# Side-chain swaps in a minibinder for MraZ

Our target is the transcriptional regulator MraZ from Opitutae.

Target sequence: MHKLFTLFLGSYFLDWWGKMGRSGGNWLTKELMGALKLGGFVGVKTHNVDDKGRLTIPSAWRPEVDSDDNVFLALPNPSGFITVYPPKMIAQLEEKISQISMGDVEAQEALTELMAMAHSFSCDKQGRINLNEELLGFAQIKKGAVLVGKLTTFSIYSEEVYEAMKAKGPSDPAKQAAVFKRFGL

Starting binder: SLTAAEVAKAFDELLEETRVEHKKIMKENAGSSGFDKLLLDLERDDELNEIKVMKKIMVAANQ

All the structures and binding changes here are computed predictions, not observations.

## 1. K37R

We compare each candidate with the running best, which I call the template. We begin with K37R in the binder's second helix, where lysine forms a salt bridge with target E106. Modeling suggests that the binder keeps about the same affinity, so the template stays. Arginine finds no steady partner, and the bridge appears dispensable.

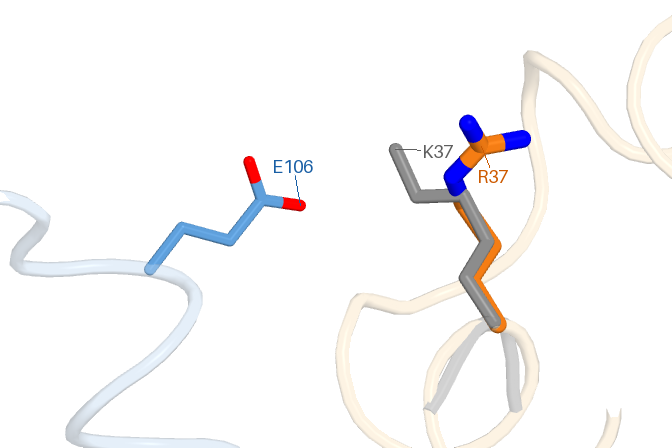
K37R beside target E106, with the old side chain gray, the new one orange and the target blue. Throughout, dashed lines are the polar contacts of just the one model drawn; only those that persist from model to model count as bonds in the text.

## 2. F35M

Nearby, binder F35 rests against target E113 and L114. The F35M variant shows essentially unchanged predicted binding and is not kept. Methionine reaches the same partners, so another sizeable hydrophobic residue can apparently do this job.

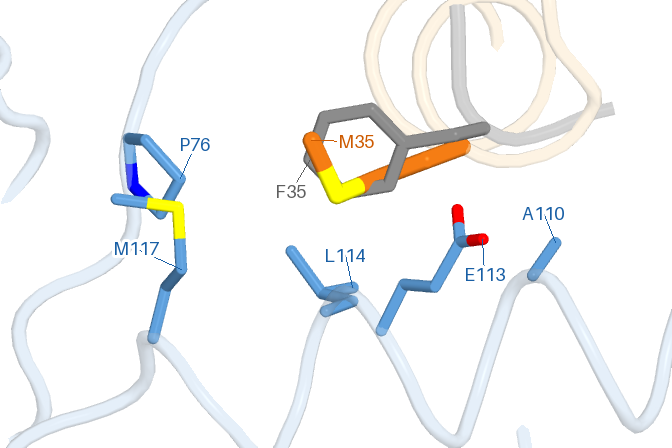
F35M with target E113, L114 and M117.

## 3. E50S/M54I

Further along helix 2, E50 touches target T6, K150 and L151, while M54 touches target L9 and L151. The E50S/M54I mutant is expected to bind less avidly than the template. Serine hydrogen-bonds to target T152 and the K150 backbone, and isoleucine meets target F13 and L151. Shorter side chains may fill this surface less well, though we cannot separate the swaps.

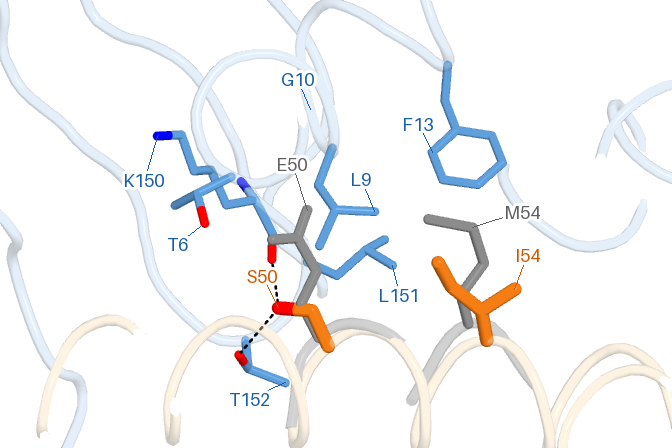
E50S/M54I among target L9, F13, K150, L151 and T152.

## 4. F35W/L39V

Now we enlarge F35, which lies on target E113 and L114, and shrink L39, which lies on target P78. Modeling suggests that, upon F35W/L39V, the binder loses affinity. Tryptophan keeps target L114 but trades E113 for P76 and F138, while valine stays on P78. The larger ring may fit awkwardly, or valine may be too short.

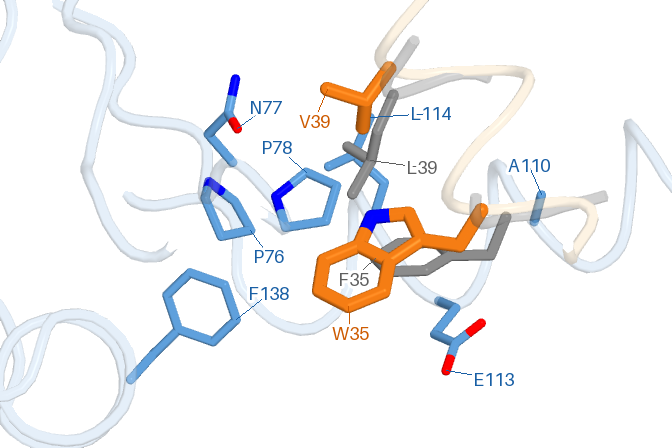
F35W/L39V with target P76, P78, E113, L114 and F138.

## 5. S33Y/I57Q

S33, in the binder's loop, grazes target E106, and I57, in helix 2, sits against target M33. The S33Y/I57Q variant shows far poorer predicted binding. The model cannot place it reliably, so we have no new contacts to read. A polar glutamine in a hydrophobic patch is a plausible cause, although tyrosine may contribute.

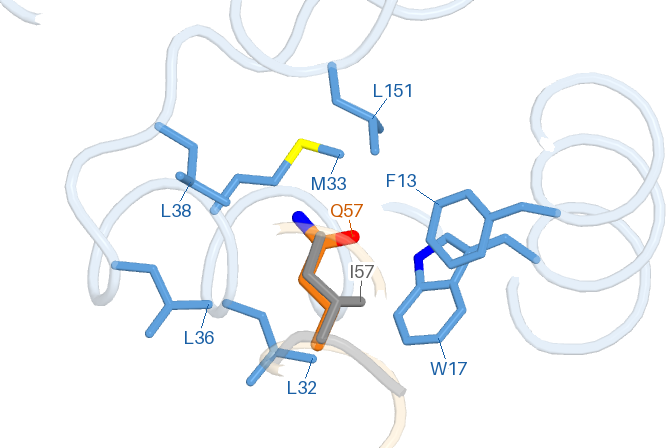
I57Q laid onto the template's pose, near target F13, W17, M33 and L38.

## 6. E43Q/D46A

Midway along helix 2, E43 touches target K3, and D46 both leans on and hydrogen-bonds to target Y85. The E43Q/D46A mutant is predicted to bind much as the template does, and we leave it behind. Glutamine meets target P78, while alanine has no lasting contact. The bond to Y85 seems expendable, unless other contacts compensate.

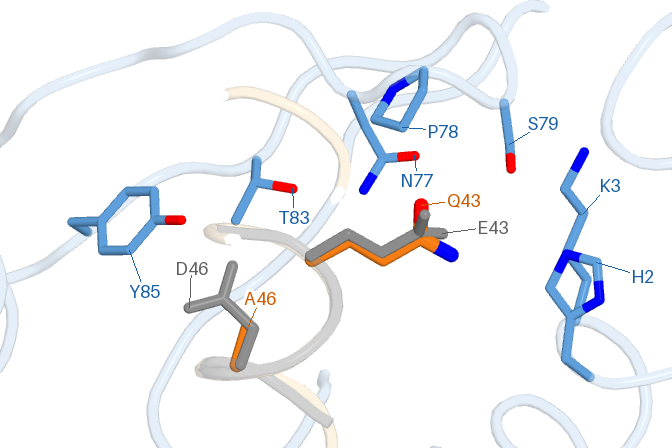
E43Q/D46A with target K3, P78 and Y85.

## 7. D46P

What about proline for D46, that same partner of target Y85? Modeling suggests that, upon D46P, affinity falls sharply. No dependable bound arrangement emerges. Since alanine is tolerated in the previous pair, I suspect the backbone: proline lacks the amide hydrogen that a helix needs.

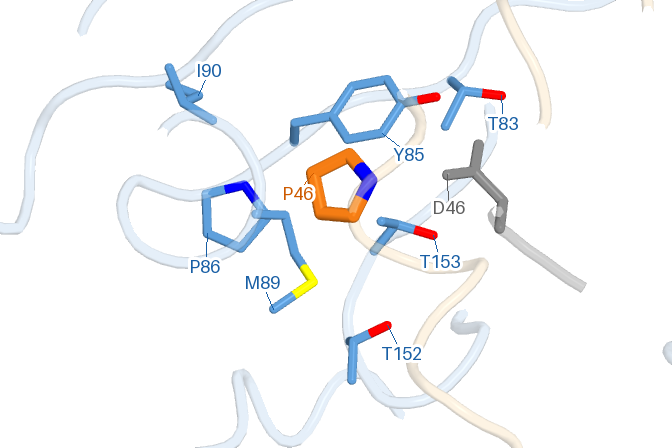
D46P laid onto the template's pose, near target T83, Y85 and M89.

## 8. L38E

Binder L38, in helix 2, nestles against target A110 and L114. The L38E variant shows much weaker computed binding. Its placement is uncertain, but the likely cost is burying a carboxylate against nonpolar side chains, which cannot replace the water it gives up.

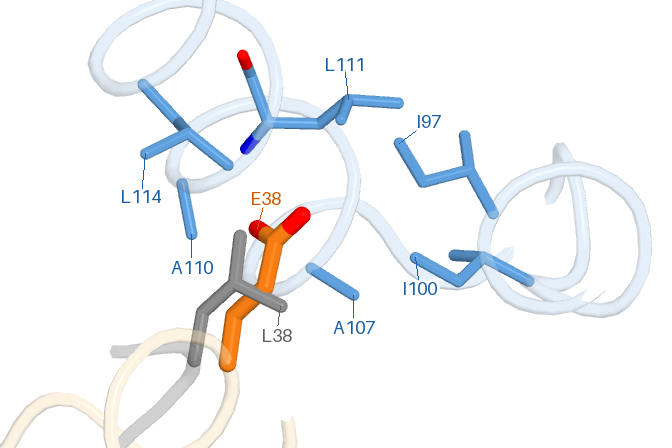
L38E laid onto the template's pose, among target A110, L111 and L114.

## 9. F35Q/E47N

Here two amides enter helix 2, replacing F35, on target E113 and L114, and E47, which only skims target M1, H2 and T6. We expect the F35Q/E47N mutant to bind far less avidly than the template. The model offers no trustworthy complex. With methionine tolerated at 35, lost hydrophobic character there is a reasonable guess, but neither swap is tested alone.

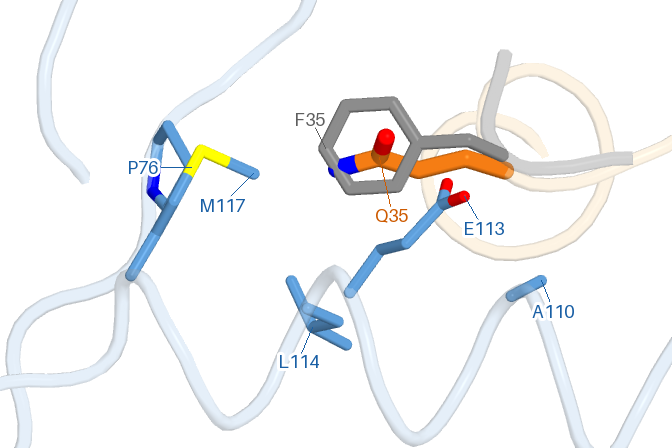
F35Q with target E113, L114 and M117.

## 10. E47I

Now we change only E47, with its faint reach toward target M1, H2 and T6. Modeling suggests that, upon E47I, the binder gains a great deal of affinity, and this becomes our template.

Isoleucine merely brushes target T6, so its own contacts do not explain the gain. Elsewhere, binder E21 reaches target H2, F35 adds target M117, and E43 hydrogen-bonds to target S79, although L42 and V53 lose contacts. Perhaps a nonpolar residue here lets the helix settle more favorably.

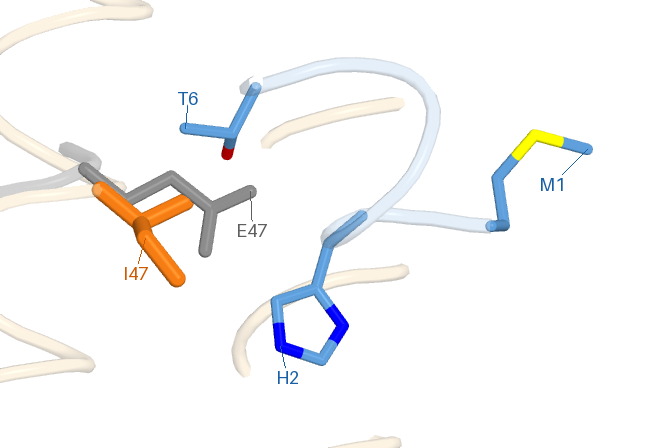
E47I beside target M1, H2 and T6.

## 11. L14K/S32R

Carrying I47 forward, we turn to helix 1, where binder L14 contacts target F5 and F183, and to the loop, where S32 grazes target E106. The L14K/S32R variant shows far poorer predicted binding. Neither new residue holds a contact, the binder shifts, and its A10, F11 and E17 lose contacts with target R182 or F183. The charge at 14 probably disrupts a hydrophobic anchor, though S32R may share the blame.

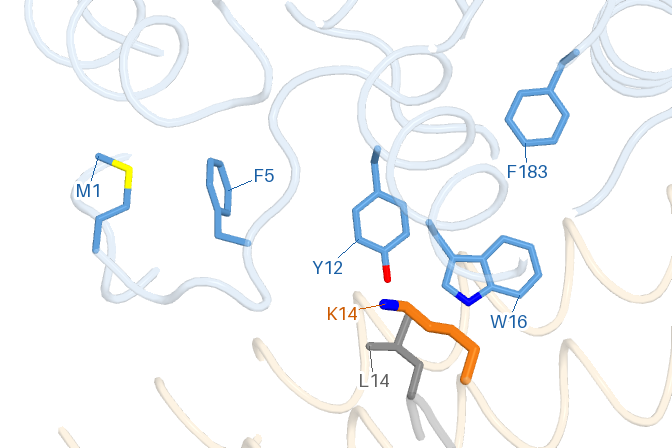
L14K with target F5 and F183.

## 12. F35N/I47N

In this template, F35 touches target E113, L114 and M117, and I47 lightly meets target T6. The F35N/I47N mutant is predicted to bind much less avidly. It has no reliable placement. As with candidate 9, polar residues at both positions seem unsuitable, perhaps because they pack poorly there.

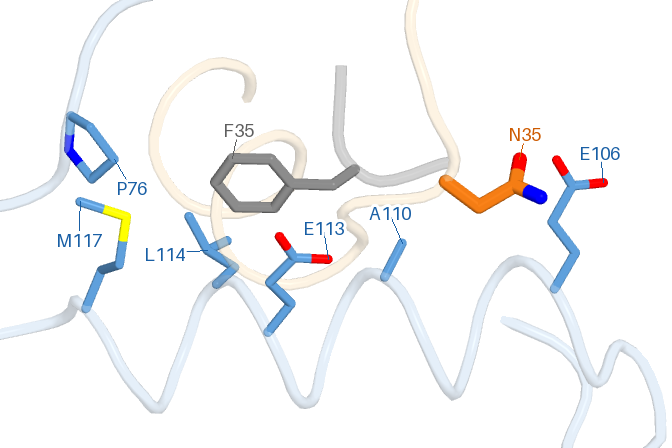
F35N laid onto the template's pose, near target E113, L114 and M117.

## 13. D36R/N62H

These swaps sit at opposite ends of helix 2, where D36 has no regular target partner and N62 just reaches target G184. Modeling suggests that, upon D36R/N62H, the binder gains affinity, so both swaps join the template. Histidine settles against G184, arginine skims target P78, and binder L42 regains target L93. The ring may cover the glycine better, but we cannot credit either swap alone.

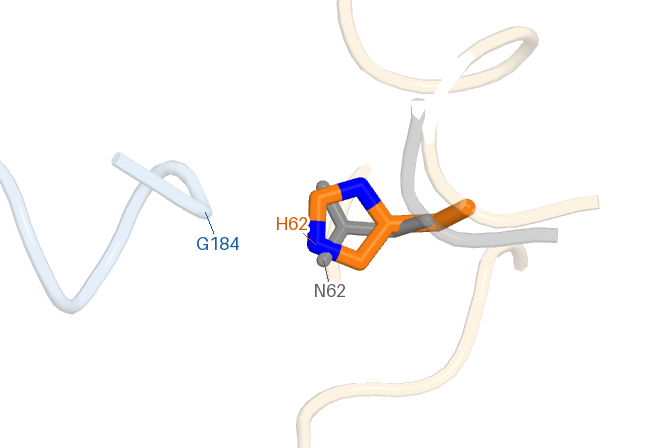
N62H beside target G184.

## 14. L39I

Binder L39 now lies against target P76 and P78. The L39I variant shows far poorer modeled binding. Isoleucine touches target N77, P78 and L114, while binder E43 loses target P78 and its hydrogen bond to S79. Branching next to the backbone may disturb this packing, which would also fit the valine in candidate 4.

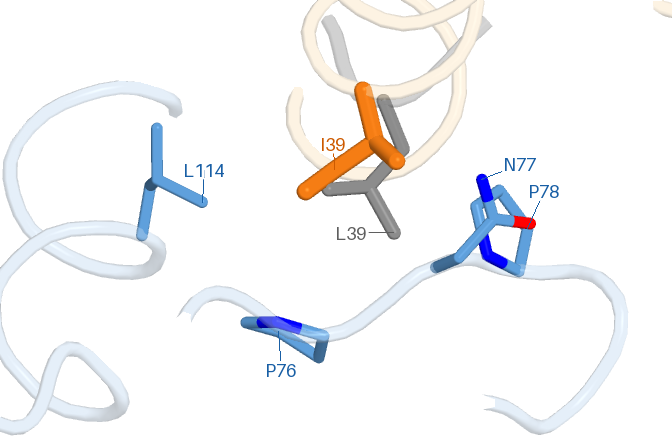
L39I with target P76, N77, P78 and L114.

## 15. E43R

One turn along, E43 rests on target P78 and hydrogen-bonds to target S79. The E43R mutant is expected to bind far less avidly than the template. Arginine keeps P78 but loses the hydrogen bond, and the binder shifts, its F11 and L14 leaving target F183. Glutamine is tolerated in candidate 6, so added bulk or positive charge may matter more than losing the acid.

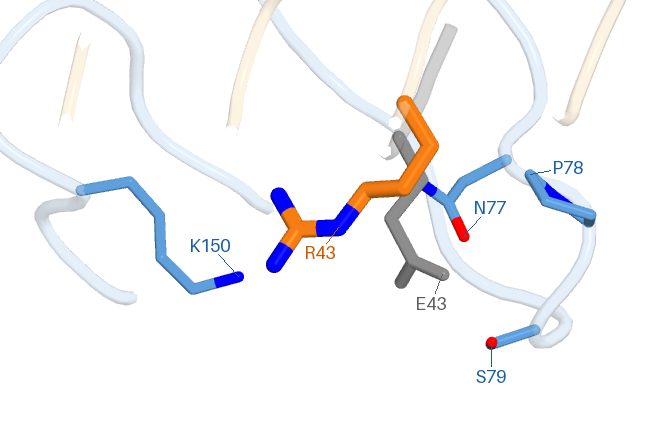
E43R with target N77, P78, S79 and K150.

## 16. E50R

We make the same charge reversal at E50, which touches target L9 and K150. Modeling suggests that, upon E50R, the binder roughly retains its affinity, and the template stands. Arginine lies against target L14 and K150 and hydrogen-bonds to the latter's backbone. Length may count for more than charge here, consistent with the short serine in candidate 3.

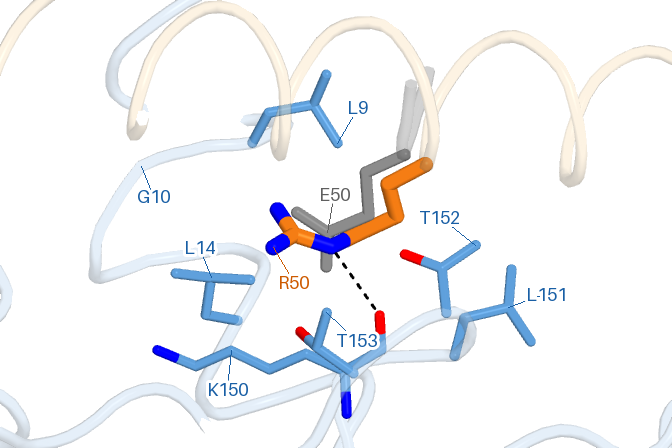
E50R among target L9, L14 and K150.

## What this target wants

Our best design carries D36R/E47I/N62H and is predicted to bind far better than the start, with a confidently modeled interface.

Final binder: SLTAAEVAKAFDELLEETRVEHKKIMKENAGSSGFRKLLLDLERDDILNEIKVMKKIMVAAHQ

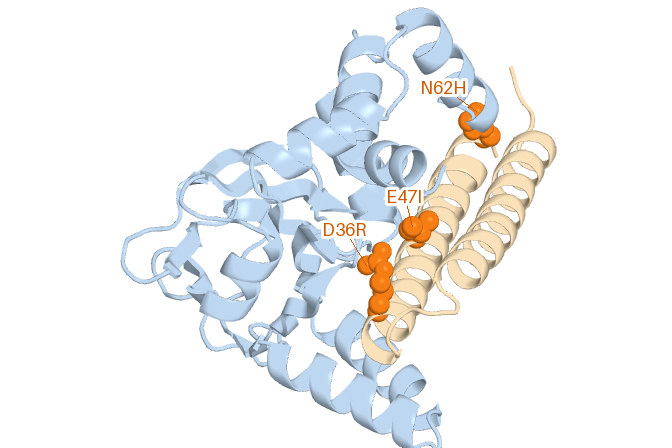
The final complex, with the target pale blue, the binder pale orange and the D36R/E47I/N62H side chains as orange spheres.

The predictions favor hydrophobic anchors on both helices: binder L14 against target F5 and F183, phenylalanine or methionine at 35 and leucine at 38 against target L114, and leucine at 39 against target P76 and P78. Binder V53, M54 and M58 extend that packing across target L151, F13 and W17.

They also favor isoleucine over glutamate at 47, which meets target H2 in the final model, glutamate at 43 beside target S79, and R36 together with H62. Position 37 accepts lysine or arginine, and 50 accepts a long side chain of either charge.

They argue against an acid at 38, isoleucine at 39, arginine at 43 and proline at 46. On the less certain evidence of paired swaps, they also discourage polar or charged residues at 14, 35 and 57.